Nanobody variants against SdhE

The target is the FAD assembly factor SdhE from Cardiobacteriaceae.

Target sequence: MNPRLAWLSRRGIKELDIVLQSYLQDDYADAPPAEQQAFASLLEYQDPDILDRLFHGVEDSNAQIAALVVRLRGR

Starting nanobody, numbered sequentially along the chain: EVQLVESGGRLVRTGGSLRLSCAASGRTSSIVVMGWFRQAPGKEREVVAAIYIGDGSTWHADFVKGRFTISRDNAKNTVYLQMNSLKPEDTAVYYCAARARNPRTGDLDTYWGQGTQVTVSS

Computed backbone of the complex, before any changes:
Amino acid sequence: MNPRLAWLSRRGIKELDIVLQSYLQDDYADAPPAEQQAFASLLEYQDPDILDRLFHGVEDSNAQIAALVVRLRGR
Amino acid sequence: EVQLVESGGRLVRTGGSLRLSCAASGRTSSIVVMGWFRQAPGKEREVVAAIYIGDGSTWHADFVKGRFTISRDNAKNTVYLQMNSLKPEDTAVYYCAARARNPRTGDLDTYWGQGTQVTVSS
Repeated sequence: MNPRLAWLSRRGIKELDIVLQSYLQDDYADAPPAEQQAFASLLEYQDPDILDRLFHGVEDSNAQIAALVVRLRGR
Repeated sequence: EVQLVESGGRLVRTGGSLRLSCAASGRTSSIVVMGWFRQAPGKEREVVAAIYIGDGSTWHADFVKGRFTISRDNAKNTVYLQMNSLKPEDTAVYYCAARARNPRTGDLDTYWGQGTQVTVSS
């Protein structure tokens, strides 16, 4: 498991922690490199921005992050 | 707003043990996660272990393989790193880190201590 992603994936917000940690544990290693890069970039966002994309319908302008968010919403 | 002070770093011999301490002060109730990083000369800072304040769960990097253990004293806002079976490659400056919620912005801010030197001699 990537140590930086492990450090960043636990945010102290239960709904974020469930989604981000399960993706990192179960899906990240098998994901295409572009999706892996998108996940790393998403974790650099502040929590309000992550929450907006996952739960409040905001679309990211980066196509790779937007595609990742669709997959995270399905979880 | 959050201050972190490390202590306990010193020279130890290979195979030895050492316990590092990190005392947190200031806006400590907003801390979400605390952890230890290390940086050897010429290398990038890397995470060693973390402890999540909400449920007390811990995470350790593979390269410490049960040799290091992170723990917390909730009453004192202090986090420890117990380091056993030390090797020369563990020589580094060890930094305490915390991520804390800014209640005004909702941002999760990162705070660093000053670092404490650990040197493992052969």

All structures and outcomes here are predictions, with no measured affinities behind them.

Were the binder to carry p.Val32Ile + p.Arg99Tyr, how would it fare against the starting design? Prediction: likely far worse. At the start, binder Val32 in CDR1 rests against target Arg11 and Gly12, while binder Arg99 in CDR3 lies against target Trp7. Removing Arg99 might relieve repulsion from the target's nearby Arg11, yet the variant has no reliable bound structure. Either mutation could be responsible, and the starting design remains the current lead.

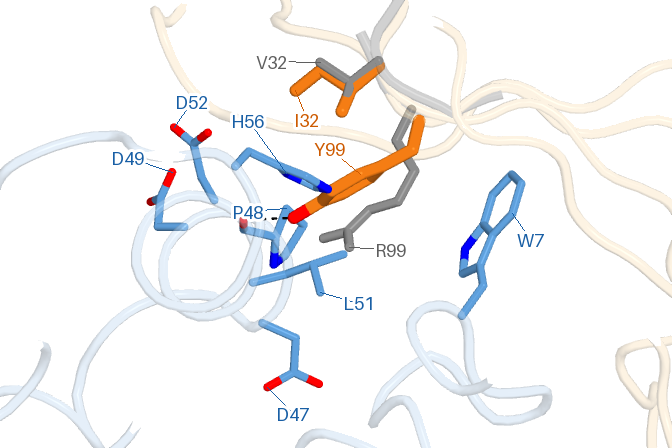
The p.Val32Ile + p.Arg99Tyr sites with target Trp7, Asp47 and Pro48, the old binder overlaid on the new pose, with old side chains gray, new ones orange and target residues blue. These views use one predicted model apiece and draw its polar contacts as dashes; the description keeps to bonds found in a majority of the models.

Is p.Gly35Leu + p.Trp59Leu an improvement or a regression over the current lead? Prediction: a large regression. Binder Gly35 only grazes target Trp7, and binder Trp59 in CDR2 covers Pro3 and Ala6 on the same target helix. The variant cannot be placed with confidence. Leucine at position 35 may crowd the target's tryptophan, though this trial cannot separate the mutations.

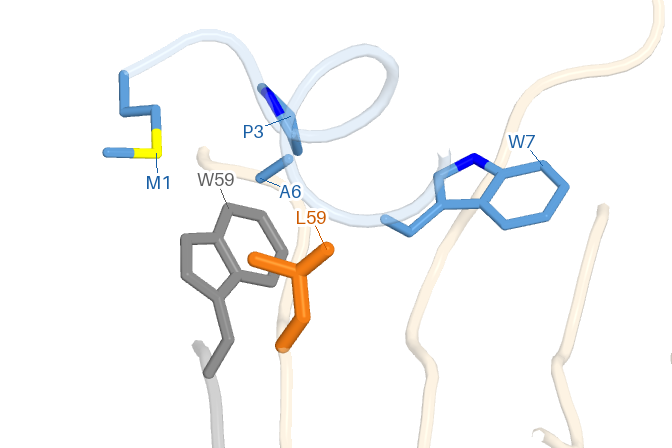
The p.Trp59Leu site with target Met1, Pro3, Ala6 and Trp7.

With p.Val32Tyr + p.Trp59Leu, does the binder become less sticky? Prediction: no, about equally sticky, so the current lead stays. Binder Tyr32 keeps valine's contacts and adds a hydrogen bond to the backbone of target Arg10. Binder Leu59 meets target Ala6 and Trp7, while binder Ala61 and Val47 pick up target Pro3 and Arg4, respectively. Since Leu59 is tolerated here, Leu35 looks the likelier culprit in the previous trial.

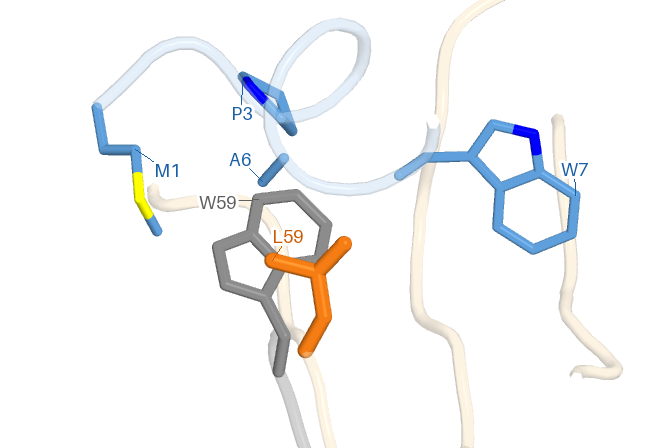
The p.Trp59Leu site in this variant, with target Pro3, Ala6 and Trp7.

Does p.Gly106Trp + p.Asp107Ser compromise binding? Prediction: no, it strengthens it, and this variant becomes the current lead. In CDR3, Gly106 hardly reaches target Asp47 and Pro48, whereas Trp106 lies against that proline. Binder Ser107 keeps aspartate's contact with target Gln46. Aromatic rings pair well with proline, and shedding a negative charge near the target's Asp47 could also help.

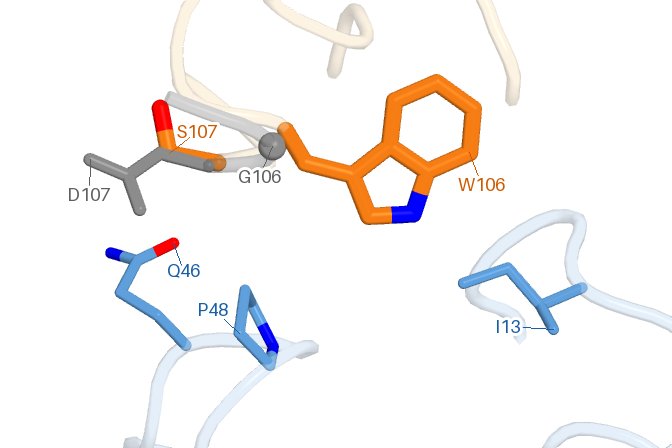
The p.Gly106Trp + p.Asp107Ser sites with target Ile13, Gln46 and Pro48.

How would a binder carrying p.Asp55Glu + p.Ala97Val compare with the current lead? Prediction: likely much worse. Binder Asp55 forms a salt bridge with target Arg10, and binder Ala97 touches target Trp7. Both mutations preserve chemical character while adding size, so a tight fit may be disturbed, but there is no dependable complex to show where.

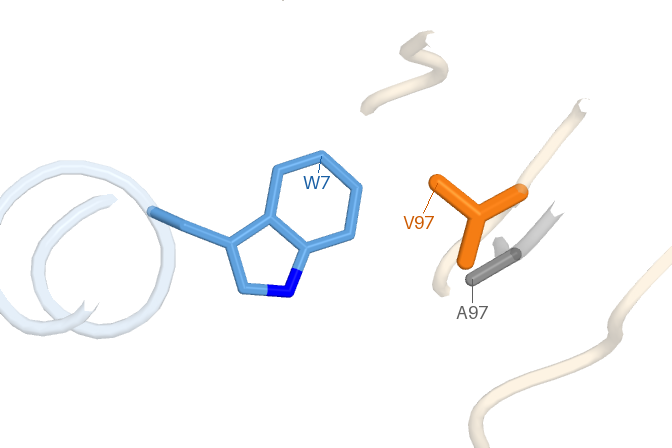
The p.Ala97Val site with target Trp7.

For binding, is p.Arg99His + p.Trp106Val a step forward or back? Prediction: a long step back. In the current lead, Arg99 lies along target Trp7 and hydrogen bonds to the backbone of target Leu8, while binder Trp106 covers target Pro48. The shorter replacements may not reach these partners, although the variant's position is too uncertain to tell.

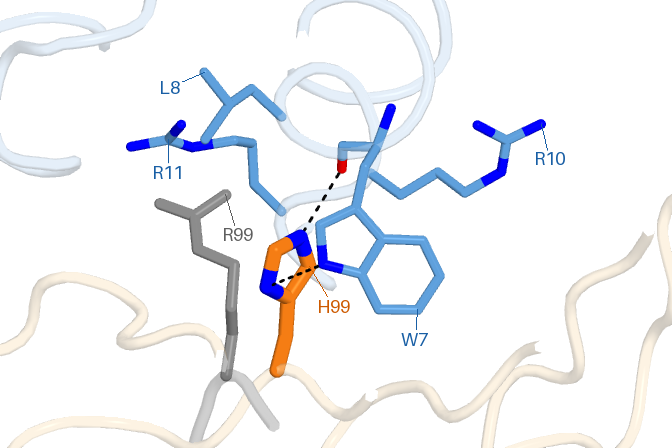
The p.Arg99His site with target Trp7, Leu8, Arg10 and Arg11.

Does p.Ser57Glu + p.Ser107Tyr make the binder less sticky? Prediction: no, stickier, and both mutations join the current lead. Binder Ser57 only brushes target Arg10 at this stage, but the longer, negatively charged Glu57 forms a salt bridge with it. Binder Tyr107 retains the contact with target Gln46 and extends to Pro48. Charge pairing and broader aromatic contact are both plausible contributors.

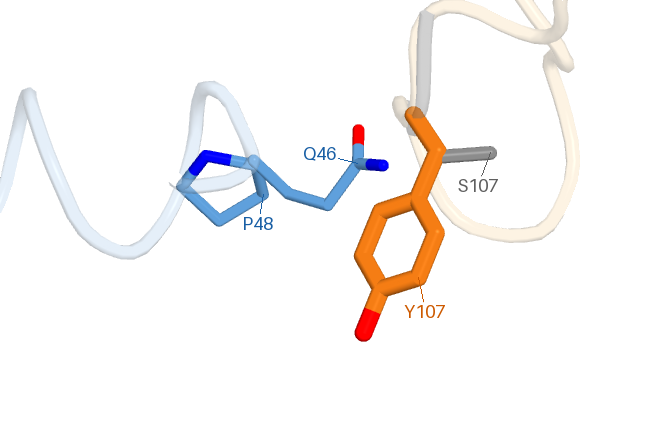
The p.Ser107Tyr site with target Gln46 and Pro48.

Is binding compromised by p.Val32Tyr + p.Tyr107Ser? Prediction: yes, severely. Binder Val32 sits against target Gly12, binder Tyr107 spans target Gln46 and Pro48, and replacing both leaves no convincing bound arrangement. Losing the ring at 107 may cost something, but Tyr32 and Ser107 are each tolerated in earlier designs, so the contacts do not explain the size of the drop.

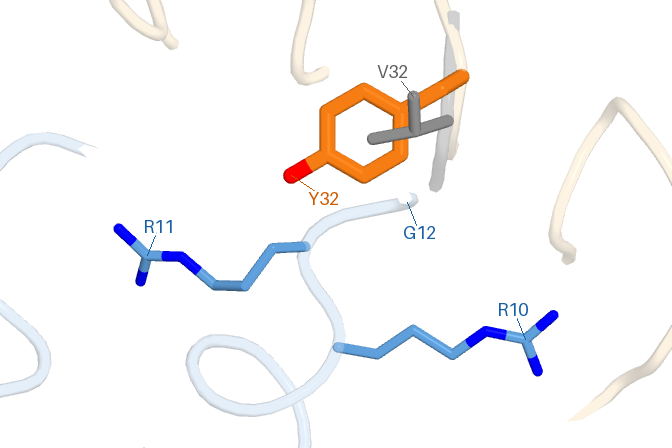
The p.Val32Tyr site with target Arg10, Arg11 and Gly12.

Were the binder to carry p.Tyr52Phe + p.Glu57Ser, how would it fare? Prediction: likely on par with the current lead, which is kept. Binder Phe52 still leans on target Arg10 but lacks the hydroxyl that bonds to the backbone of target Ala6. Binder Ser57 replaces the salt bridge to that arginine with a hydrogen bond. This suggests that the hydroxyl at 52 is dispensable and that a neutral polar residue can serve at 57.

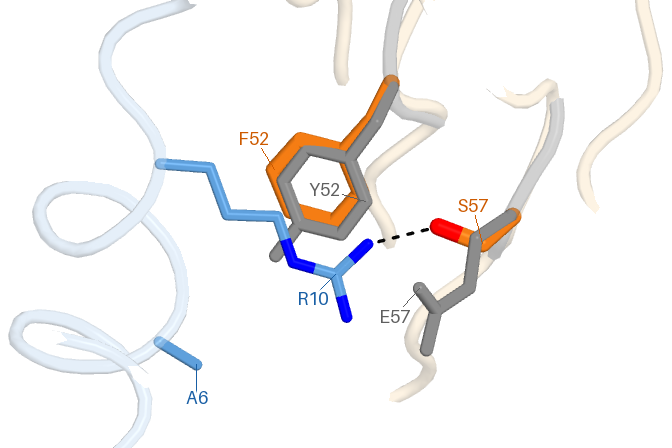
The p.Tyr52Phe + p.Glu57Ser sites with target Ala6 and Arg10.

Is p.Asp55Ile + p.Arg101Pro an improvement or a regression? Prediction: a major regression. Binder Asp55 pairs with target Arg10. Binder Arg101 forms a salt bridge with target Asp47, rests on Ile13 and hydrogen bonds to the Arg11 backbone. The variant yields no trustworthy complex. Neither replacement can supply those polar interactions, and proline may also distort CDR3.

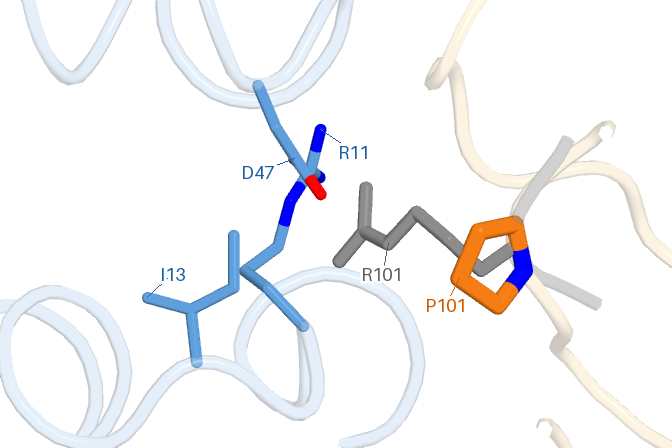
The p.Arg101Pro site with target Arg11, Ile13 and Asp47.

With p.Gly35Asn, does the binder lose stickiness? Prediction: yes, a great deal. Binder Asn35 presses against target Trp7, which glycine scarcely touches. However, binder Val33 and Ala50 lose their contacts with that ring, and binder Tyr52 loses its hydrogen bond to target Ala6. Glycine's value seems to be the room it leaves, since a side chain here apparently unseats the tryptophan.

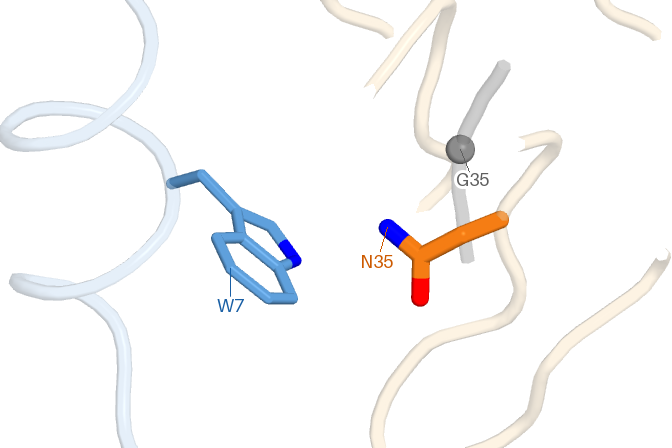
The p.Gly35Asn site with target Trp7.

Does p.Arg99Asn + p.Leu108Asn compromise binding? Prediction: yes, badly. Binder Arg99 flanks target Trp7, while binder Leu108 lies against target Arg11 and uses its backbone to hydrogen bond with target Gln46. Short, polar asparagines probably offer too little surface to replace that packing, though no credible bound structure emerges to confirm it.

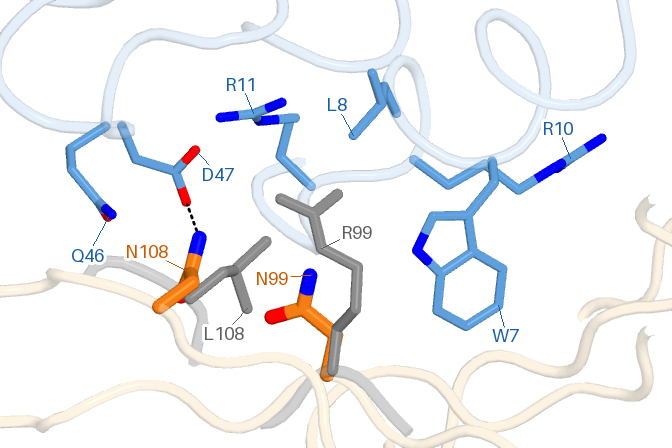
The p.Arg99Asn + p.Leu108Asn sites with target Trp7, Arg11 and Gln46.

How would p.Tyr52Asn fare relative to the current lead? Prediction: likely better, and it is carried forward. Binder Tyr52 lies against target Arg10 and bonds to the Ala6 backbone, whereas Asn52 hydrogen bonds directly to that arginine. Binder Val33 now touches target Arg10 too, and binder Arg99 gains hydrogen bonds to the backbone of target Trp7 and Leu8. The smaller residue may let the surfaces settle together, outweighing the loss of binder Asp55's salt bridge.

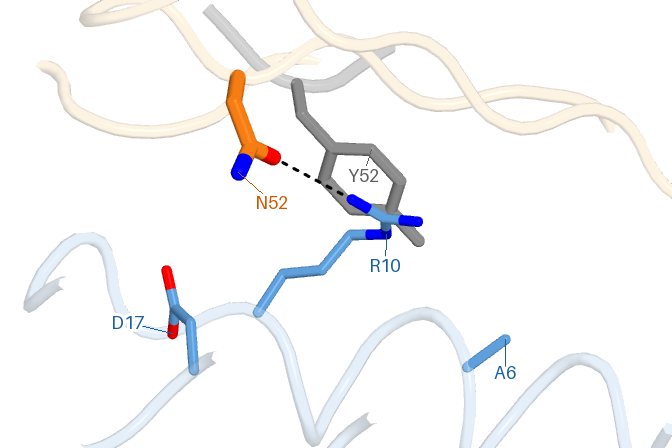
The p.Tyr52Asn site with target Ala6, Arg10 and Asp17.

In binding terms, is p.Val32Tyr + p.Ala97Lys a gain or a loss? Prediction: a heavy loss. Binder Val32 meets target Gly12, and binder Ala97 borders target Trp7. The variant finds no well-defined placement. Burying a long, charged lysine beside that ring is a plausible cause, although Tyr32 may contribute.

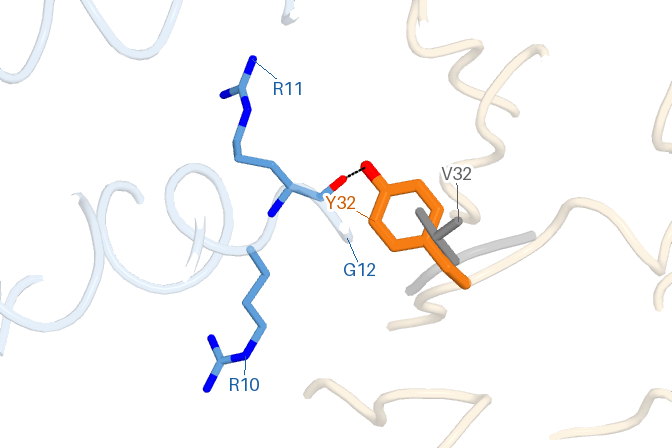
The p.Val32Tyr site in this variant, with target Arg10, Arg11 and Gly12.

Does p.Asn52Tyr + p.Arg99Ile leave the binder less sticky? Prediction: yes, far less. Binder Asn52 hydrogen bonds to target Arg10, and binder Arg99 now bonds to the target backbone at Trp7, Leu8 and Arg10. The variant's binding mode is unresolved. Restoring tyrosine undoes an earlier gain, and isoleucine's side chain cannot donate hydrogen bonds, which probably deepens the loss.

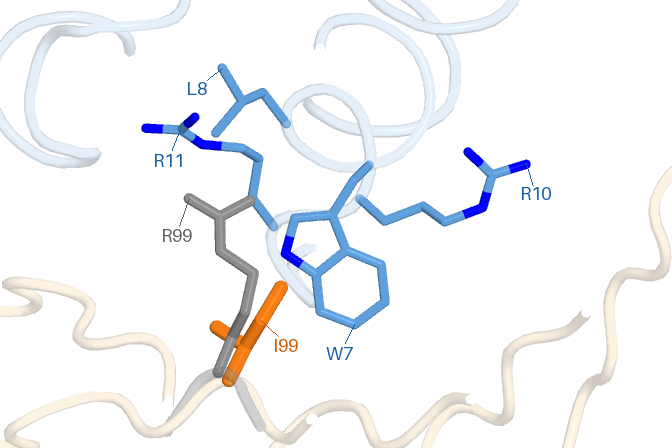
The p.Arg99Ile site with target Trp7, Leu8, Arg10 and Arg11.

Does binding suffer with p.Arg101Lys + p.Tyr107Trp? Prediction: yes, greatly. Binder Arg101 links target Arg11, Ile13 and Asp47, and binder Tyr107 fits against target Gln46 and Pro48. Lysine keeps the charge but lacks arginine's flat hydrogen-bonding group, while tryptophan is bulkier than tyrosine. Either could explain why no reliable complex is found.

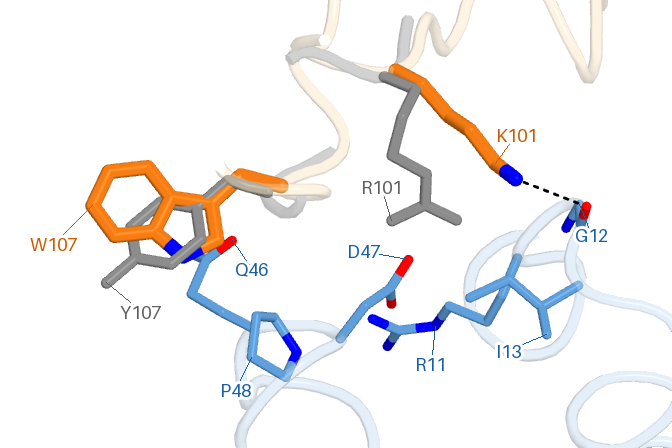
The p.Arg101Lys + p.Tyr107Trp sites with target Arg11, Ile13, Gln46, Asp47 and Pro48.

The best design overall carries p.Tyr52Asn + p.Ser57Glu + p.Gly106Trp + p.Asp107Tyr. It is predicted to bind far better than the start, with moderate confidence in the modelled interface.

Final sequence: EVQLVESGGRLVRTGGSLRLSCAASGRTSSIVVMGWFRQAPGKEREVVAAINIGDGETWHADFVKGRFTISRDNAKNTVYLQMNSLKPEDTAVYYCAARARNPRTWYLDTYWGQGTQVTVSS

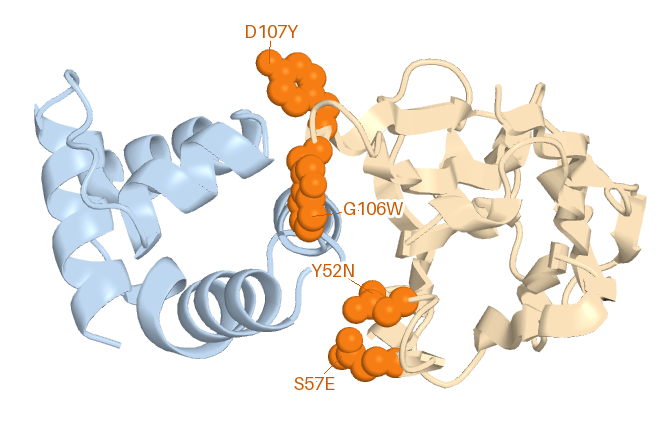
The final complex, with the target pale blue, the binder pale orange and side chains that differ from the start as orange spheres.

The predictions favor a binder that cradles target Trp7 in a roomy hydrophobic pocket, formed by binder Val33, Phe37, Val47, Ala50 and Ala97, with Gly35 leaving space. Binder Trp59 covers the adjoining helix surface. For target Arg10, they favor polar partners: a compact asparagine at binder position 52, with glutamate or possibly serine at 57.

In CDR3, they favor Arg99 for bonding to the target backbone, despite the like charge nearby, and Arg101 for pairing with target Asp47. Large side chains complete the interface, with binder Trp106 ending up against target Ile13, binder Tyr107 against target Gln46 and Pro48, and binder Leu108 against target Arg11.

The clearest thing to avoid is added bulk at binder position 35. The predictions also argue against enlarging binder Ala97 or replacing Asp55, Arg99, Arg101 or Leu108, though that evidence comes only from paired mutations.